Shaping a minibinder for a MurR/RpiR family regulator

The target, a MurR/RpiR family transcriptional regulator from Enterococcus ureilyticus, or possibly one domain of it: MFDLEKVQSLNELEMLVYHYVLEHMDNIPKLTIRQLSTNGHVSTSTILRFCSKIGFDGFSELKYAIKNGEEQQPFLTNFTLLRYTLILF

The starting minibinder, 92 residues long: SEEEDKKYVREKLIEILGDPERAEMMVNLFTGDLEAYIEYVRQVLRDPSLSQEEKILRIEAVANYARLIKELKKQGYNTVSELFEAFLKLAQ

The two are predicted to dock like this:
Amino acid sequence: MFDLEKVQSLNELEMLVYHYVLEHMDNIPKLTIRQLSTNGHVSTSTILRFCSKIGFDGFSELKYAIKNGEEQQPFLTNFTLLRYTLILF
Amino acid sequence: SEEEDKKYVREKLIEILGDPERAEMMVNLFTGDLEAYIEYVRQVLRDPSLSQEEKILRIEAVANYARLIKELKKQGYNTVSELFEAFLKLAQ
């Protein structure tokens, strides 16, 4: 999970990058920044600003952190799933 | 058929939620349609009643739902009703 304090600093476009990264986390290390830009419908400069705000020096450093498992999404439990259900619905 | 399947799930969600608009949104999310996930995210981000923390929680939740739906489809759950019933068992 990414640092909440840093995630709170993201603007609207950077939040779209954040959502894409979370949804496709296992595939991120296989993408170039241009592929992420195309797939996520955001500019490469938006991606670089996202990386900087969450504490990484460029997209390559983010990919390395994800590949090493430092930014893995937590495993879903029944309690976590119930909480997400109440939030969404 | 797919339309009968959606109708079944929609009616059950209306009974559970009491809100037809939320039921329809949830049916759309169960289809796994990427455009439905993106549109939900855009609506969350534009909602002035949500704090930044609430927006973050909803963004994280929908991403996890998308991943869960993909996993359930790999396990053989393919129709909206099958995904709905599997989701209900996990939510209990």

The site has two parts. Binder helices 3 and 4 meet a mostly helical stretch from target L4 to E23, while helices 2 to 5 gather around the target's hydrophobic tail, which ends at F89. Every structure and outcome here is a model's prediction, and none is a laboratory measurement. Each step mutates the working design, the best binder so far.

What do D33N + Y65V do? Binder D33 lies in a loop with no steady target contact, and Y65, in helix 4, rests on target L88. Predicted affinity rises, and both mutations are kept. N33 stays free and V65 only grazes L88, but binder Y37 and R46 gain polar bonds to target E23 and E12. Removing the ring may let helix 3 settle closer.

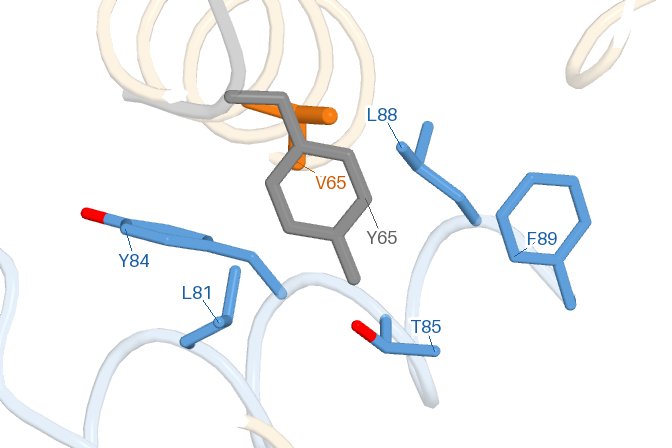
Y65V near target Y84, L88 and F89, with the old side chain gray, the new one orange and target residues blue. In every panel, a dashed line is a polar contact in that particular model; only those that persist from model to model count as bonds in the text.

How about R42M + L68Y + A91Y? Binder R42 brushes target L16, L68 lies against target L81, and A91 skims target L81 and L82. Computed binding holds about level, so the working design stays. M42 now presses on L16, Y68 retains L81, and Y91 reaches target L82 and F89 and hydrogen-bonds to T85. Added contacts need not bring a gain.

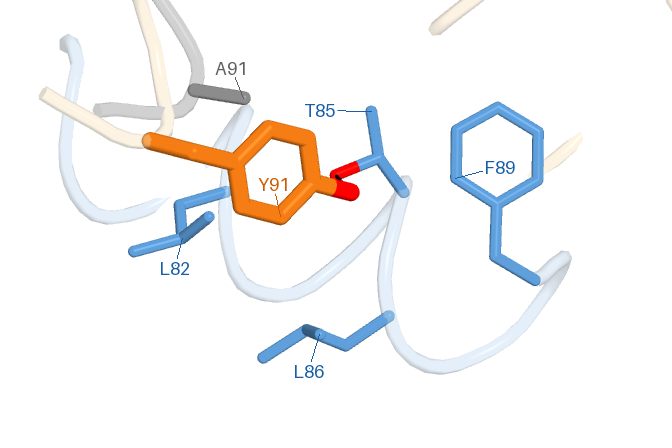
A91Y near target L82, T85 and F89, with the old binder laid onto the new pose.

What follows from Q52D + K70S + F87L? Binder Q52 hydrogen-bonds to the target backbone at Q8 and L10, K70 forms a salt bridge with target E23, and F87 grazes target L81 and T85. Predicted affinity falls sharply, and the binder cannot be placed reliably. Aspartate is shorter than glutamine and lacks its hydrogen-bond donor, which may matter, as may losing the lysine's charge.

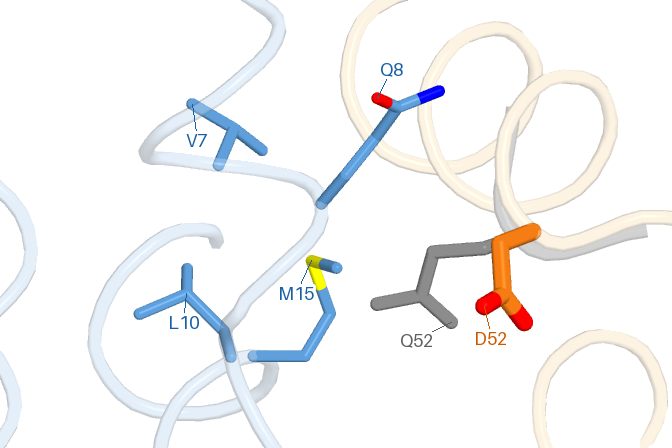
Q52D beside target V7, Q8, L10 and M15.

And R22H + A63M? Binder R22 bonds to the backbone of target F89, while A63 sits against target H19, L22 and E23. The pair is far inferior by the score and yields no trustworthy pose. Methionine may be too large where the two helices meet, though R22H could share the blame.

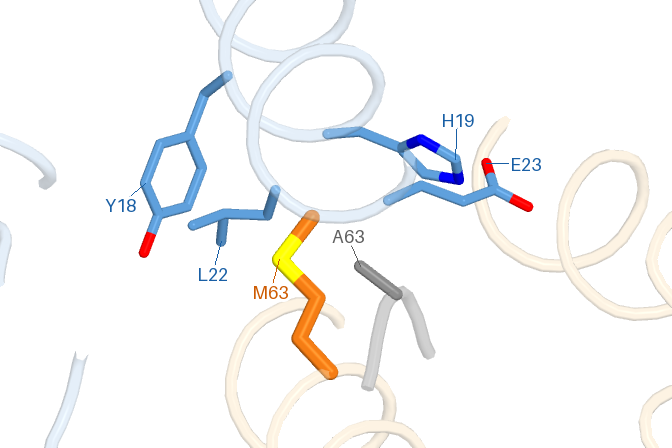
A63M beside target H19, L22 and E23.

Where does R22S + Q52H lead? Both original residues hydrogen-bond to target backbone, R22 at F89 and Q52 at Q8 and L10. Computed binding goes down. H52 preserves its bonds, but S22 loses touch, the pose shifts, and the salt bridge to target E12 disappears. Serine probably lacks the reach to hold the tail.

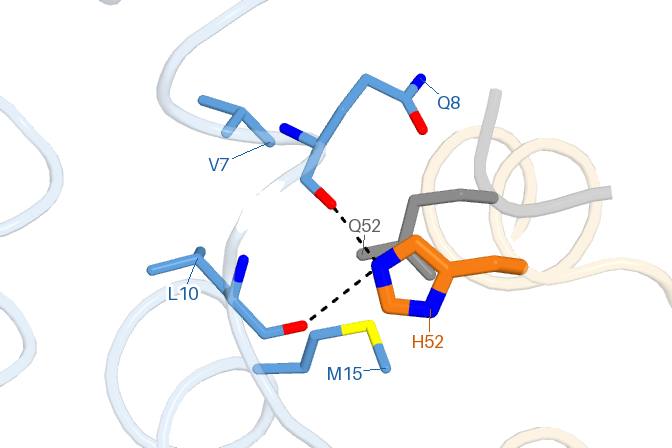
Q52H with target Q8, L10 and M15.

What would you expect of R58K + A63S? Binder R58 skims target I87 and L88, and A63 faces target H19, L22 and E23. The modelled interface deteriorates. K58 gains a hydrogen bond to the I87 backbone and S63 one to H19, but the salt bridge to target E12 is lost. Burying a hydroxyl may cost more than its bond repays.

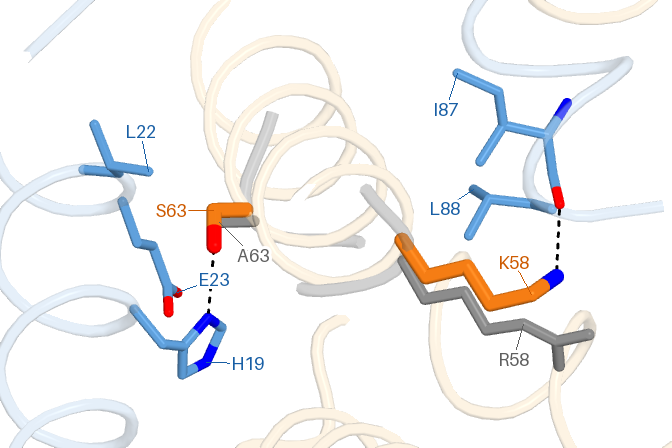
A63S and R58K with target H19, L22, I87 and L88.

How does N64F + V65K + F87M fare? Binder N64 touches target Y84, V65 grazes target L88, and F87 brushes target L81 and T85. The trio is predicted to stabilize the complex and joins the working design. F64 nestles among target F75, L82 and Y84. K65 and M87 both lie against target L88 and F89, and the lysine also bonds to their backbone. Together they seem to suit a greasy tail with exposed backbone.

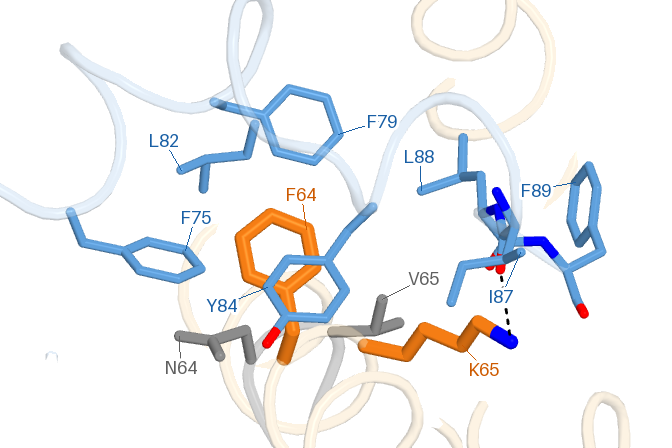
N64F and V65K with target F75, L82, Y84, L88 and F89.

What about A63H + M87A? Binder A63 meets target L22 and E23, and M87 covers target L88 and F89. Computed binding drops steeply, leaving no dependable pose. Crowding at position 63 and lost cover for the tail are both plausible causes.

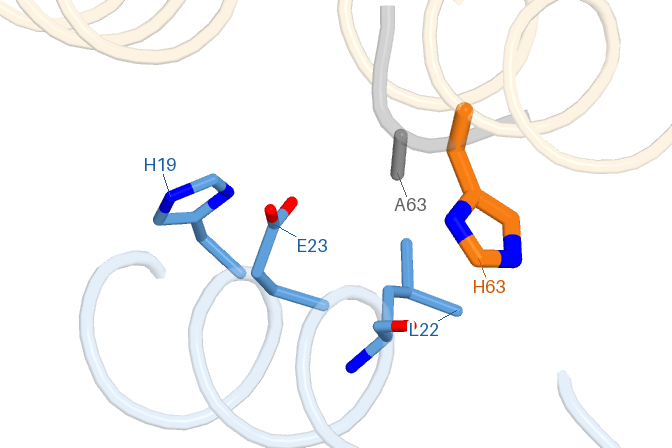
A63H beside target H19, L22 and E23.

Which way does F30L + R67I + F84L go? Binder F30 grazes target F89, F84 rests on it, and R67 pairs with target E70 while touching F75. Predicted affinity falls. Neither leucine holds a steady contact, and I67 touches target E23 and F75 without the salt bridge. The two rings may be helping to enclose F89.

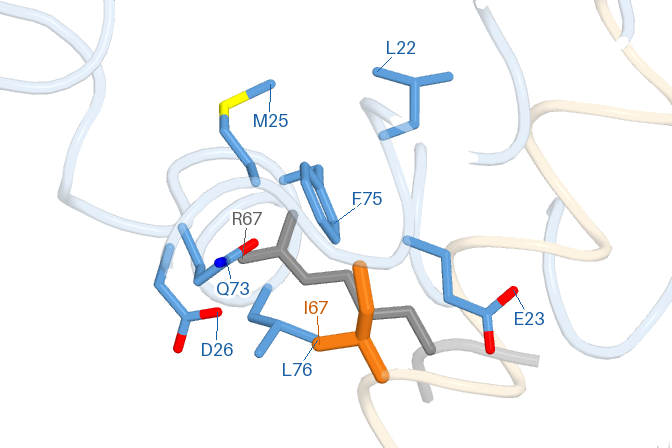
R67I near target E23, D26 and F75.

What comes of R22I + A63Y + L68I? Binder R22 holds the backbone of target F89, A63 adjoins target L22 and E23, and L68 contacts target F75 and F79. The modelled interface deteriorates badly, with no reliable placement. Every bulky replacement of A63 has ended this way, which suggests tight space, although none was tested alone.

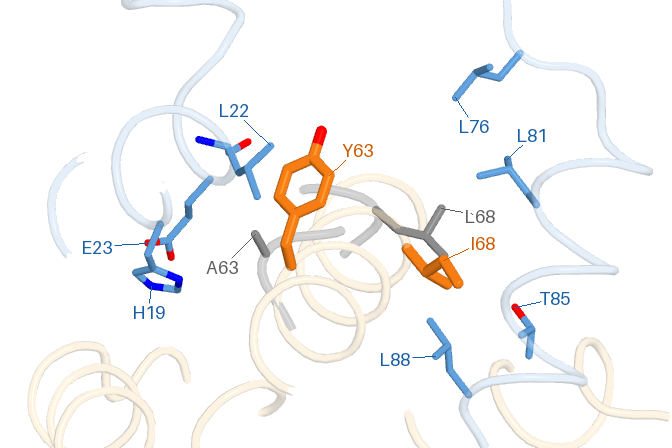
A63Y and L68I with target L22, E23, L76 and L81.

How does the complex respond to I56L + F64Y + M87L? Binder I56 fits among target L4, V7, Q8 and M15, F64 among target F75, L82 and Y84, and M87 against target L88 and F89. Predicted affinity plunges, and no credible pose emerges. There are no contacts to identify the cause, but chemically similar side chains can differ enough in shape or polarity to matter.

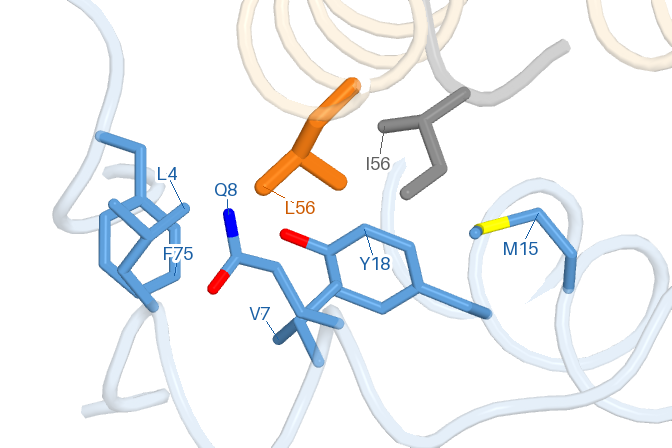
I56L among target L4, V7, Q8 and M15.

What happens with L13F + L45R + Q52M? Binder L13 touches target F89, L45 covers target M15 and L16, and Q52 bonds to the target backbone. The result is far inferior by the score. In a shifted pose, F13 keeps F89, R45 bonds to the backbone of target V7 and L10, and M52 merely leans on target L4 and Q8. Exchanging the polar and hydrophobic roles of positions 45 and 52 may misalign the binder.

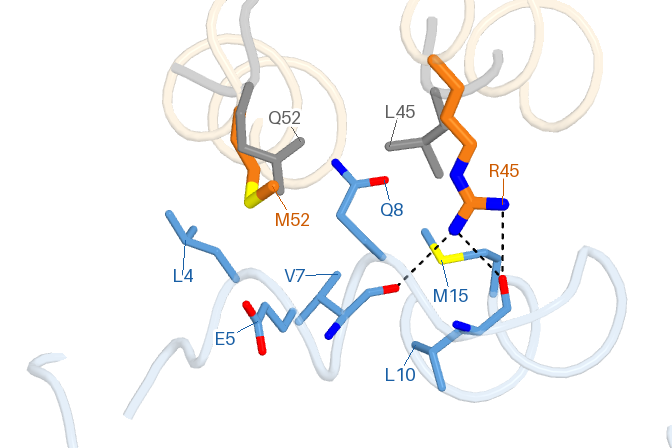
L45R and Q52M near target V7, Q8, L10 and M15, with the old binder laid onto the new pose.

And L45F + L68I? Binder L45 rests on target M15 and L16, and L68 on target F75 and F79. These mutations are predicted to destabilize the complex severely, and its arrangement becomes uncertain. A rigid ring may not fit where L45 does, though this step cannot separate the two changes.

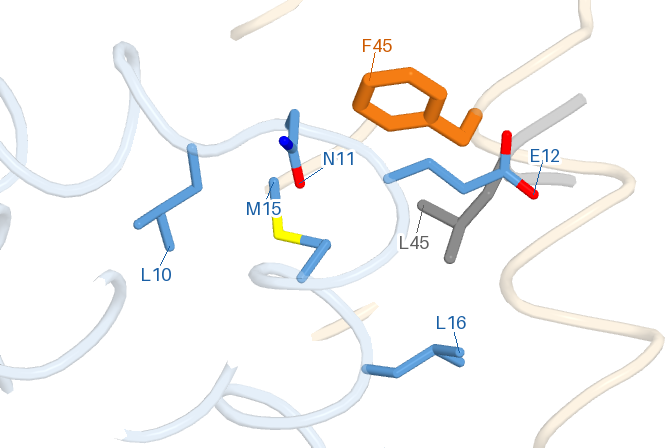
L45F beside target E12, M15 and L16.

What do you make of I14E + Y37G + L68I? Binder I14 has no steady target contact, Y37 hydrogen-bonds to target H19 and E23, and L68 touches target F75 and F79. Computed binding goes up, and all three are carried forward. E14 and G37 make no lasting contact, I68 skims target T85 and L88, and binder K70 gains a salt bridge to target D26. That bridge may help, but the contacts explain little. Since L68I is tolerated here, L45F looks the likelier culprit in the previous step.

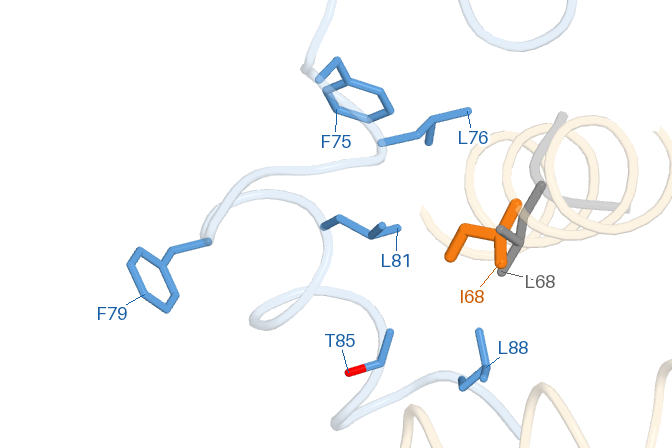
L68I near target F75, F79, T85 and L88.

What is the effect of I56V + A91V? Binder I56 contacts target L4, V7, Q8 and M15, while A91 brushes target T85 and L86. Predicted affinity falls. V56 no longer reaches L4, V91 remains peripheral, and binder M87 loses target L88. Valine probably underfills the space around position 56.

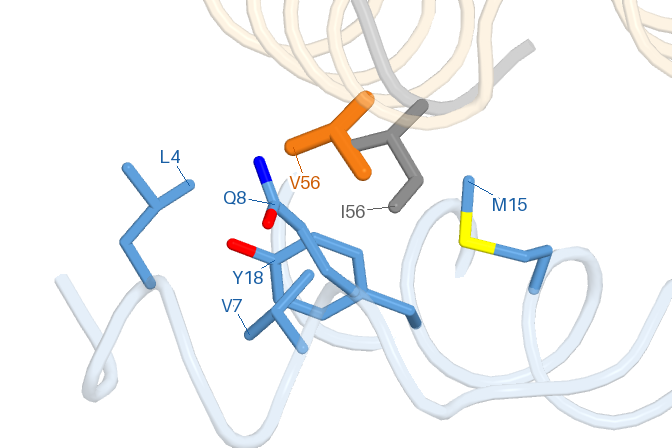
I56V among target L4, V7, Q8 and M15.

How about F64M + K65D + L90Y? Binder F64 now lies on target L22 and Y84, K65 holds target L88 and F89, and L90 grazes target L82 and T85. The modelled interface is about as good as before, and the working design stands. The pose shifts, with M64 on target L22 and L81, D65 just reaching target T85, and Y90 on target F79. Fresh packing along the tail may offset the lysine's lost contacts.

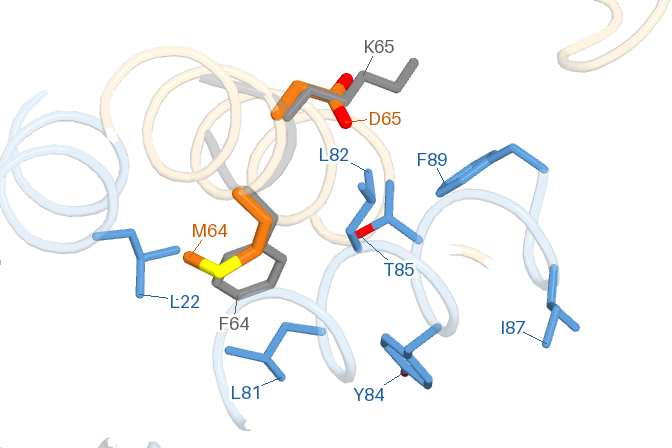
F64M and K65D with target L22, L81, Y84 and T85.

Where does R42A + L45F take us? Binder R42 brushes target L16, and L45 covers target E12, M15 and L16. Computed binding goes down heavily. A42 grazes E12, and F45 touches target N11, E12 and M15. Binder Q52 loses its bond to target L10, and I56 loses target M15, suggesting that the ring displaces its neighbors.

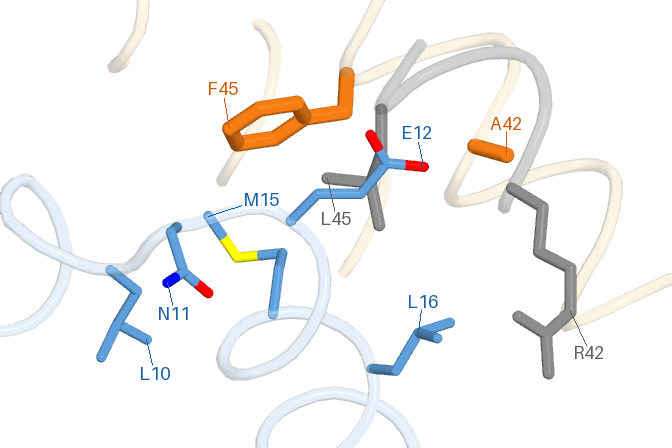
L45F and R42A with target N11, E12, M15 and L16.

What of I59M + K65N? Binder I59 lies on target M15 and H19, and K65 contacts target L88 and F89, bonding to the L88 backbone. The modelled interface deteriorates greatly. M59 keeps the same partners, but N65 only skims the tail, and target F89 trades binder L13 and L17 for R22, M25 and Y40. Losing the lysine may unseat the tail, this time without adequate compensation.

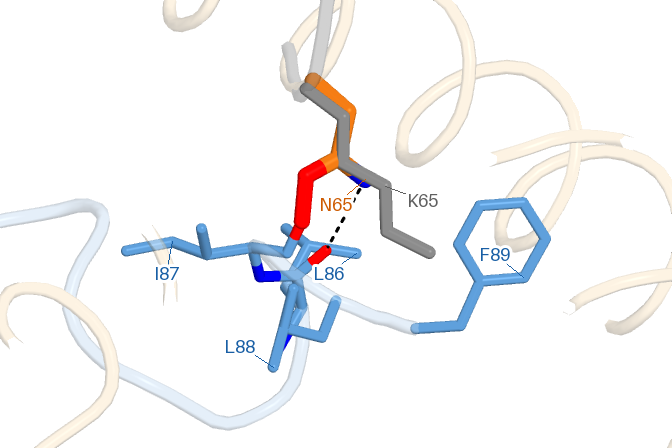
K65N beside target L86, I87, L88 and F89.

How does I56M + A91Y turn out? Binder I56 sits among target L4, V7, Q8 and M15, and A91 skims target T85 and L86. The pair is inferior by the score. M56 retains those partners and Y91 meets target T85 and F89, but binder M87 loses target L88. Methionine may fit less snugly than isoleucine, or the tyrosine may nudge the tail.

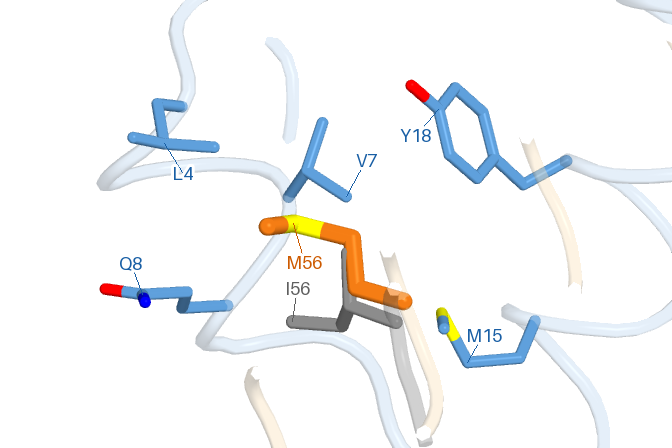
I56M among target L4, V7, Q8 and M15.

The best design overall carries I14E + D33N + Y37G + N64F + Y65K + L68I + F87M. Its interface is confidently modelled, and it is far superior to the start by the score.

Its sequence: SEEEDKKYVREKLEEILGDPERAEMMVNLFTGNLEAGIEYVRQVLRDPSLSQEEKILRIEAVAFKARIIKELKKQGYNTVSELFEAMLKLAQ

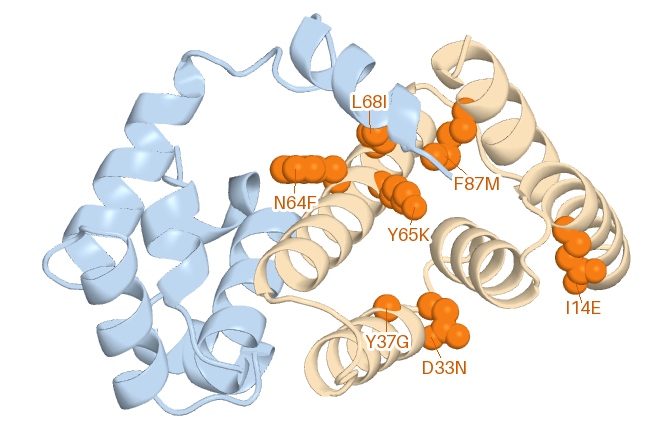
The whole final complex, with the target pale blue, the binder pale orange and side chains that differ from the start as orange spheres.

So what does this target want? Along its helical stretch, the predictions favor binder L45 on target M15 and L16, Q52 bonding to the backbone of target Q8 and L10, I56 filling the space by target L4 and V7, and a small A63 against target L22 and E23. Binder E60 and K70 add polar links to target Y18 and D26.

At the tail, they favor a hydrophobic residue at binder position 64, a long K65 that reaches the backbone of target L88, and M87 alongside it. Binder R22 bonds to the backbone of target F89, while binder L13, L17, M26, F84 and L88 surround that residue.

They disfavor bulk at position 63, a ring or positive charge at 45, and the replacements tried for R22, Q52 and I56. Because every step combines mutations, these preferences remain inferences, but they point to fit mattering more than added contacts.